Biochemist: The target is a profilin, an actin-binding protein, from a Boletales fungus: MSWQVYVDSNLVGTGKVARAAILGQKGGVWAASAGFTLTPEEQKAITAAFGNLGATQASGVRLAGQKFFVTRTDEVDSVIHGRKQNDGCTIVKTKQAILVTEYDAPTQAQESFTVVDGLAKYLRSVGY

The starting binder is a nanobody: DVQLVESGGGLVQPGGSLRLSCAYSGSTSGILIMDWYRQAPGKERELVAGIPLLGPDYADSTNYADSVKGRFTISRDSAKNTVYLQMNSLKPEDTAVYYCNAPVFEGGSTKNYWGQGTQVTVSS

This is the structural model for those sequences.
Amino acid sequence: MSWQVYVDSNLVGTGKVARAAILGQKGGVWAASAGFTLTPEEQKAITAAFGNLGATQASGVRLAGQKFFVTRTDEVDSVIHGRKQNDGCTIVKTKQAILVTEYDAPTQAQESFTVVDGLAKYLRSVGY
Amino acid sequence: DVQLVESGGGLVQPGGSLRLSCAYSGSTSGILIMDWYRQAPGKERELVAGIPLLGPDYADSTNYADSVKGRFTISRDSAKNTVYLQMNSLKPEDTAVYYCNAPVFEGGSTKNYWGQGTQVTVSS
């Protein structure tokens, strides 16, 4: 029983997510793909980002030392979309977790979002 | 693949007790919750109780149908890969086939795994 299977199989294993982590909203990294290390400062900023999406859109997000411009936010579905050149990120909040994901070209933003959104909906449906 | 096997059903008098077990095996690392359902003759399958299988912060997030609150208790033993349903103060209305259920995320959608069920009969 582990959160790692969701990162390895349901995110990265789809081929539409290059790197991923699952954070607890009250802190802690529940799982992460190999080499994808979010600093404590990055983790705190990601958790706080959903409390002020306007500021987040203005300032961007930093993931594993890399800055992404926030191109769109979705307050209703709790989604942050970011871009760094042709690569990007998709960050989704559920009831208890935050899915922090990145995709690399040639994967398109919508392809990657469909995968991340599918897992987020499942987690919400089972109370996470 | 996930296999669920219920046991512990039987015939019991009103006011009696039974403990059901749901043993889970196979590819179980992706199971986040386990639910007990029941189906009485001529009725739809209904949720009885549910328990999260991960996270100490969420171990108390059990839930119960109103009809069984105070009488049934769901619990787990992670070392044995087993979820239990302790049923006390049984009533004839509790007569049903009891199933355990694991909703698992596979292939981009939720897949529900079910056991074959165990019969509980509450009768004089």

Where do they meet?

Structural biologist: The site is largely helical, including the target's Trp3, Tyr6 and Asn10 near one terminus and Tyr122 and Val126 near the other, alongside loop residues such as Met1 and Tyr128. All three CDRs reach it. Numbering is sequential along each chain, not an antibody scheme. Every structure and effect here is a model's prediction, untested by experiment.

Biochemist: What does the binder's Phe105 to Val do in CDR3?

Structural biologist: It is predicted to be severely damaging. Phe105 lies against the target's Asn10, Gly118, Leu119 and Tyr122, whereas the mutant cannot be placed reliably. A short, branched valine probably covers that patch poorly. The starting design remains the current lead.

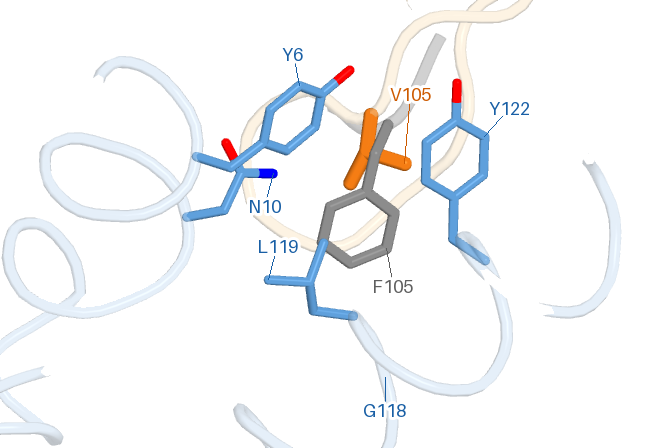
Phe105 to Val near target Asn10, Gly118, Leu119 and Tyr122, with the old side chain gray, the new one orange and target residues blue. In every panel, a dashed line is a polar contact in that particular model; the discussion ignores those that don't recur across predictions.

Biochemist: And Ser29 to Lys, in CDR1?

Structural biologist: That is predicted to be neutral, so serine stays. Both residues hydrogen-bond to the target's Ser2 through their backbone, which may explain why the side chain matters little.

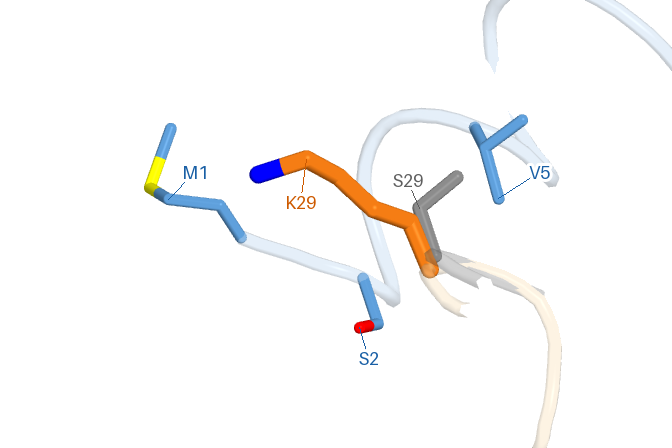
Ser29 to Lys beside target Met1, Ser2 and Val5.

Biochemist: What about Gly55 to Pro in CDR2, with Val104 to Ile in CDR3?

Structural biologist: The pair is predicted to be beneficial, and this mutant becomes the current lead. Gly55 has no consistent contact, while the backbone of Pro55 hydrogen-bonds to the target's Trp3. The binder's Pro56 and Tyr58 also gain packing against target Trp30 and Lys26, respectively. Either residue at 104 only grazes the target's Tyr122. Proline may steady the loop, but the two mutations' contributions cannot be separated.

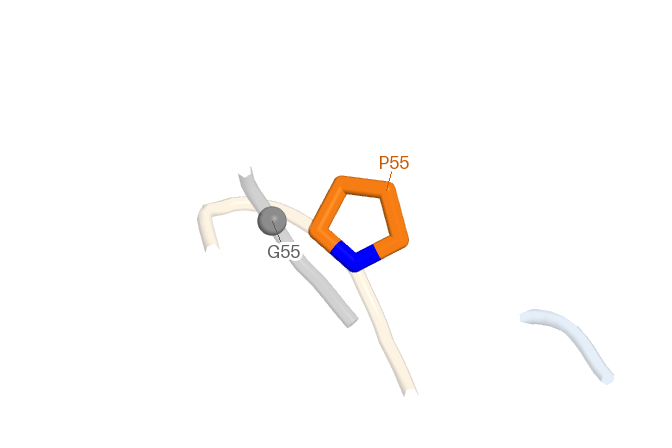
Gly55 to Pro, with no target residue near enough to draw.

Biochemist: How does Leu53 to Met fare in CDR2?

Structural biologist: It is predicted to be tolerated, without benefit, and is not kept. Leucine rests on the target's Met1; methionine gives that up and just brushes target Tyr128. A new hydrogen bond from the binder's Ser61 to target Gln96 may compensate.

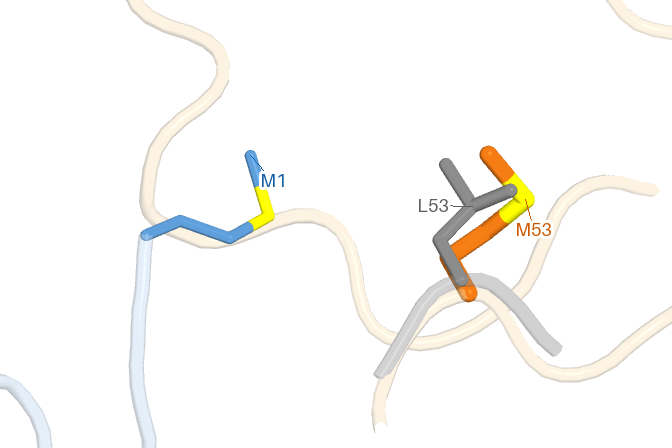
Leu53 to Met beside target Met1.

Biochemist: Suppose Gly30 goes to Tyr in CDR1?

Structural biologist: This mutation is predicted to stabilize the complex and joins the current lead. Tyrosine keeps glycine's backbone hydrogen bond to the target's Tyr6 and adds packing on Val5 and Tyr6. The ring plausibly covers helix surface that glycine leaves bare. The backbone of the binder's Tyr58 also gains a hydrogen bond to target Gln96.

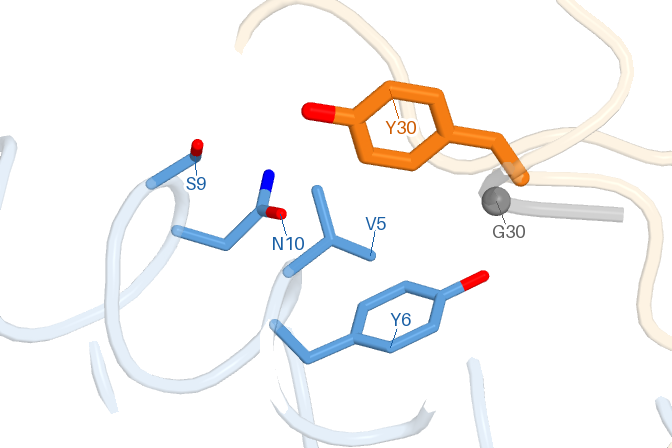
Gly30 to Tyr with target Val5, Tyr6, Ser9 and Asn10.

Biochemist: What happens with Leu53 to Phe plus Phe105 to Arg?

Structural biologist: Together they are predicted to be deleterious, and neither is kept. Phe53 still touches the target's Met1. Arg105 lies along target Gly118, Leu119 and Tyr122 and hydrogen-bonds to the Gly118 backbone, but loses Asn10. The binder's Tyr30 trades packing on target Tyr6 for Ser9, and Tyr58 loses its bond to Gln96. A charged side chain may suit the largely nonpolar patch poorly, though Phe53 could share responsibility.

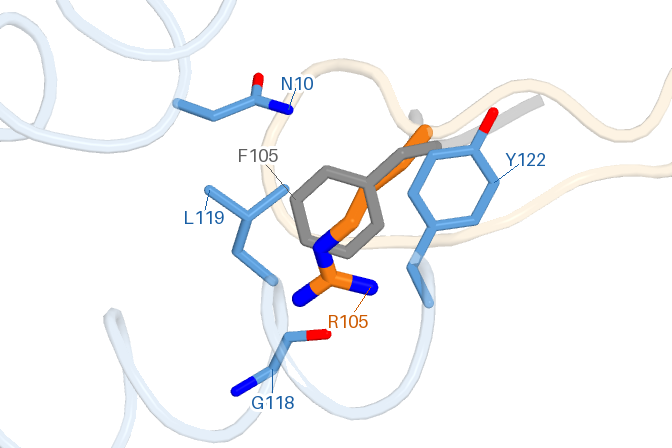
Phe105 to Arg against target Asn10, Gly118, Leu119 and Tyr122.

Biochemist: And Tyr58 to Asp, in CDR2?

Structural biologist: The effect is predicted to be neutral, leaving the current lead unchanged. Here tyrosine packs against the target's Gly24, Lys26 and Trp30, and hydrogen-bonds to Gly27, Trp30 and Gln96. Aspartate replaces all that with a salt bridge to Lys26. Either the charge pair compensates, or the tyrosine contributes little.

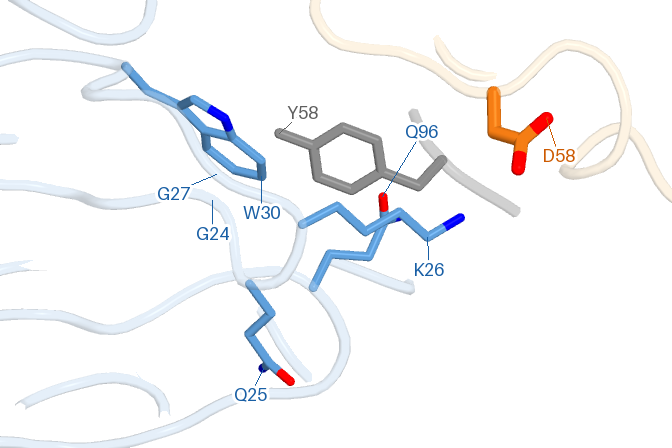
Tyr58 to Asp near target Gly24, Lys26, Gly27, Trp30 and Gln96.

Biochemist: What about Tyr58 to Gly, combined with Ile104 to Leu?

Structural biologist: This mutant is predicted to be tolerated too, and is not adopted. Gly58 makes no lasting contact, and Leu104, like isoleucine, only skims the target's Tyr122. Unless leucine conceals a loss, Tyr58 seems dispensable despite its extensive contacts.

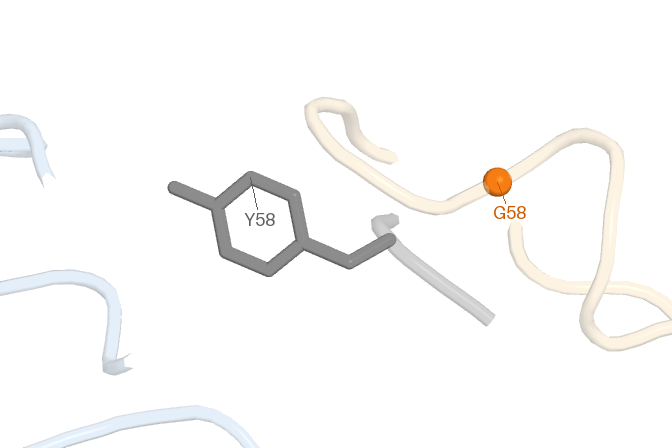
Tyr58 to Gly, with the old binder overlaid on the new pose and no target residue close enough to show.

Biochemist: How about Leu32 to Ile in CDR1?

Structural biologist: It is predicted to destabilize the complex, so leucine stays. Both isomers sit among the target's Trp3, Tyr6, Tyr122, Val126 and Tyr128. Isoleucine even adds a backbone hydrogen bond to Tyr128, although the binder's Tyr58 loses its bond to target Gln96. These contacts hardly explain the result; branching nearer the backbone may fit this aromatic cluster less well.

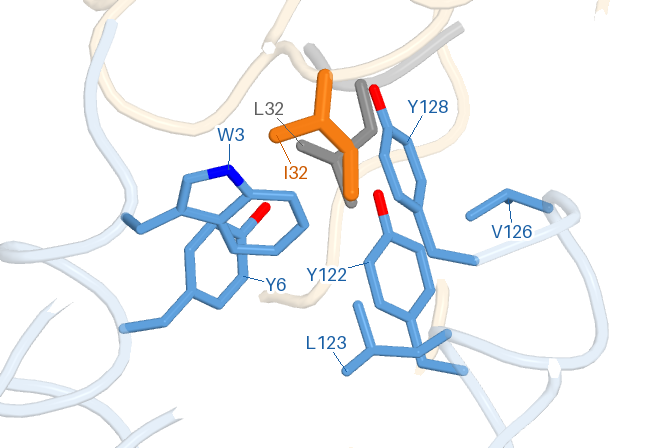
Leu32 to Ile among target Trp3, Tyr6, Tyr122, Val126 and Tyr128.

Biochemist: What does Leu54 to Gly do in CDR2?

Structural biologist: That mutation is predicted to be advantageous and enters the current lead. Leucine's packing on the target's Met1, Ser2 and Trp3 disappears, but the backbone hydrogen bond to Tyr128 survives. The binder's Ser29 gains a backbone bond to target Ser2 and packing on Val5, and Leu32 reaches Met1, while Tyr58 loses its bond to Gln96. Removing bulk may let the target's N-terminus settle against CDR1.

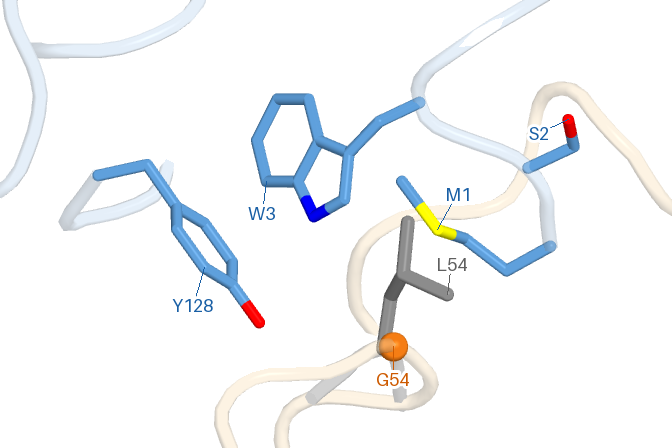
Leu54 to Gly beside target Met1, Ser2, Trp3 and Tyr128.

Biochemist: And Tyr58 to Phe?

Structural biologist: A neutral effect is predicted, so tyrosine remains. It now rests on the target's Lys26 and Gln96, whereas phenylalanine touches Gln96 and Tyr128. The hydroxyl seems unnecessary, in keeping with this position's tolerance.

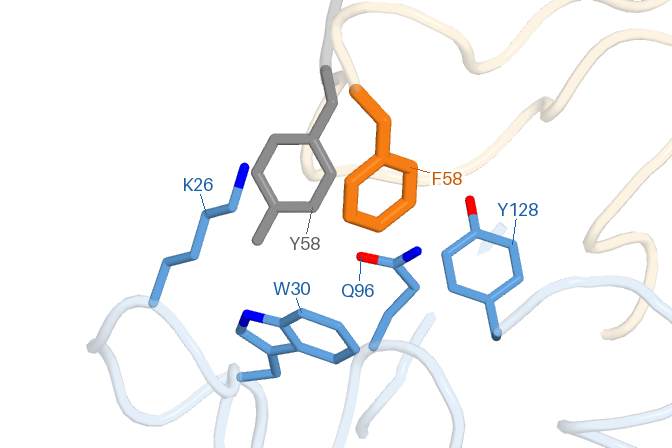
Tyr58 to Phe near target Lys26, Trp30, Gln96 and Tyr128.

Biochemist: What about Pro56 to Tyr in CDR2 with Pro103 to Val in CDR3?

Structural biologist: The combination is predicted to be highly deleterious and is dropped. Pro56 packs on the target's Trp30, but tyrosine only grazes Trp30 and Tyr128. Val103 keeps the backbone hydrogen bond to target Tyr122 yet loses proline's packing on Val126. The binder's Ser29 loses target Val5 and Pro55 its bond to Trp3, although Phe105 gains a backbone bond to Asn10. Both prolines may shape their loops, but either mutation could dominate.

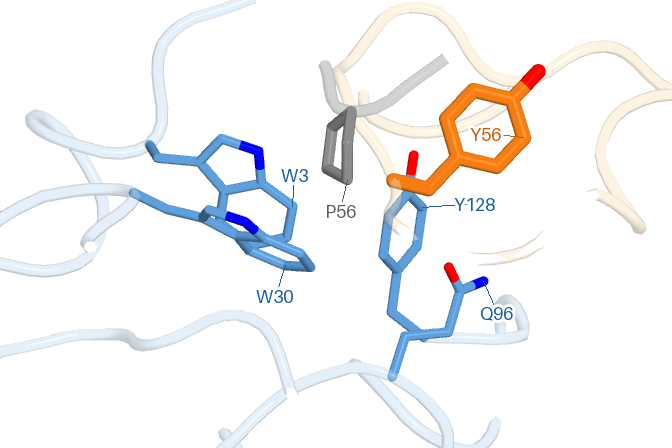
Pro56 to Tyr near target Trp3, Trp30, Gln96 and Tyr128.

Biochemist: How does Gly54 to Tyr compare?

Structural biologist: It is predicted to be damaging, and glycine stays. Tyrosine retains the backbone bond to the target's Tyr128 and adds packing on Ser2. However, the binder's Ser29 loses its bond to that serine, and Leu32 loses target Tyr122. As with leucine, bulk here seems to interfere with CDR1's contacts.

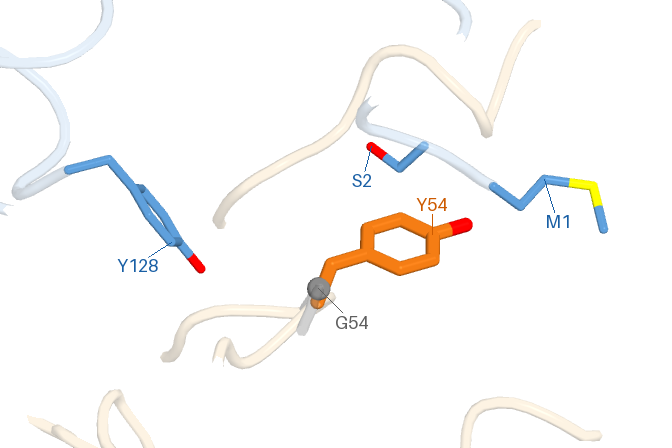
Gly54 to Tyr beside target Met1, Ser2 and Tyr128.

Biochemist: And Leu32 to Phe together with Pro55 to Val?

Structural biologist: They are predicted to destabilize the complex greatly, so the current lead stands. Leu32 nestles among the target's Met1, Trp3, Tyr6, Tyr122 and Tyr128, and Pro55 hydrogen-bonds to Trp3, but the mutant has no trustworthy binding orientation. Phenylalanine might crowd the cluster, or valine might loosen CDR2; the pair cannot tell us which.

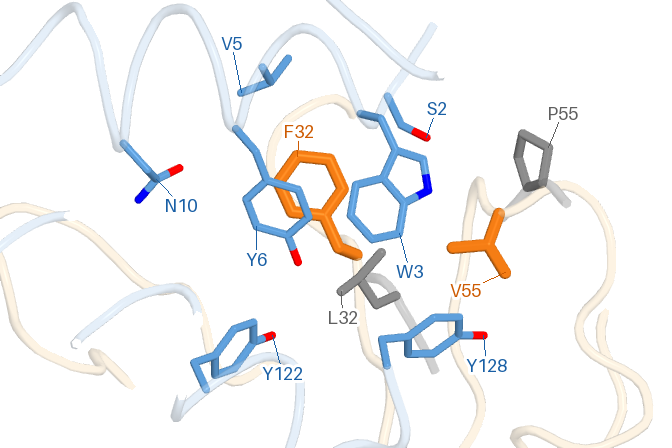
Leu32 to Phe and Pro55 to Val near target Trp3, Tyr6, Tyr122 and Tyr128.

Biochemist: What happens with Phe105 to Gly?

Structural biologist: This is predicted to be deleterious and is not kept. The ring's packing on the target's Asn10, Gly118, Leu119 and Tyr122 dwindles to faint contact with Asn10 and Tyr122. Valine cost more, though in an earlier design, so size alone may not explain the pattern. The flat aromatic shape probably matters.

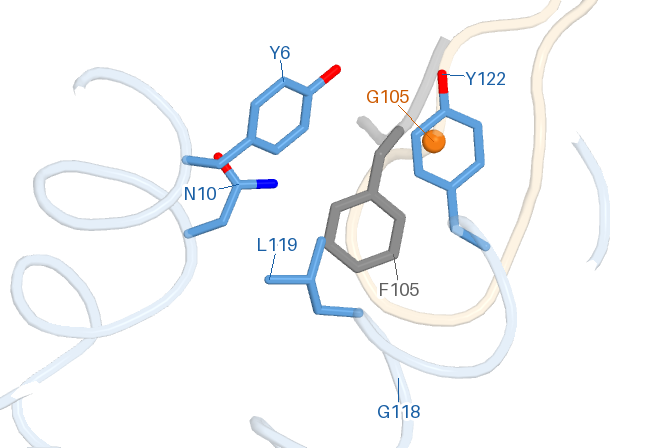
Phe105 to Gly with target Asn10, Gly118, Leu119 and Tyr122.

Biochemist: And Ile31 to Phe in CDR1?

Structural biologist: It is predicted to be tolerated, with no gain, so isoleucine stays. Either side chain scarcely reaches the target's Met1, suggesting a peripheral position. The binder's Tyr30 merely switches a hydrogen bond from target Ser9 to Asn10.

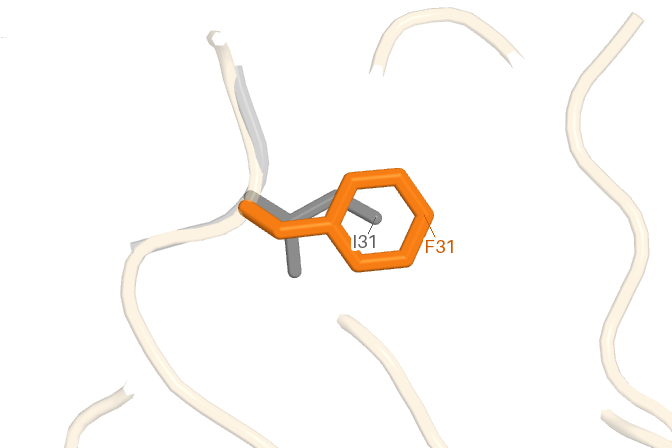
Ile31 to Phe, with no target residue within drawing range.

Biochemist: Which design comes out best overall?

Structural biologist: The one carrying Gly30 to Tyr, Leu54 to Gly, Gly55 to Pro and Val104 to Ile. It is predicted to be far better than the start, with a confidently modelled interface: DVQLVESGGGLVQPGGSLRLSCAYSGSTSYILIMDWYRQAPGKERELVAGIPLGPPDYADSTNYADSVKGRFTISRDSAKNTVYLQMNSLKPEDTAVYYCNAPIFEGGSTKNYWGQGTQVTVSS

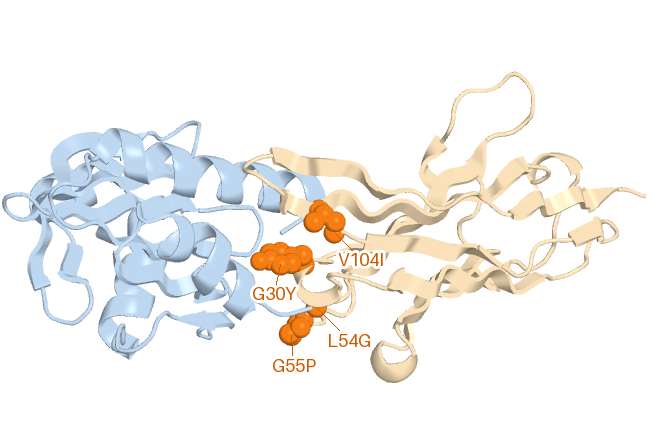
The final complex, with the target pale blue, the binder pale orange and side chains differing from the start as orange spheres.

Biochemist: So what does this target want from a binder?

Structural biologist: The predictions favor well-fitted nonpolar side chains on its terminal helices. That means the binder's Leu32 among target Trp3, Tyr6, Tyr122 and Tyr128, Phe105 over Gly118, Leu119 and Tyr122, and Tyr30 against Val5 and Tyr6. They also favor glycine at binder position 54, where the backbone bonds to target Tyr128. Prolines at 55, 56 and 103 look worth keeping, though they are only changed in paired mutants.

Binder positions 29, 31 and especially 58 appear permissive. The changes to avoid are bulk at 54, loss of the ring at 105 and reshaping of Leu32, even to its isomer. Extra contacts alone do not guarantee a better predicted complex.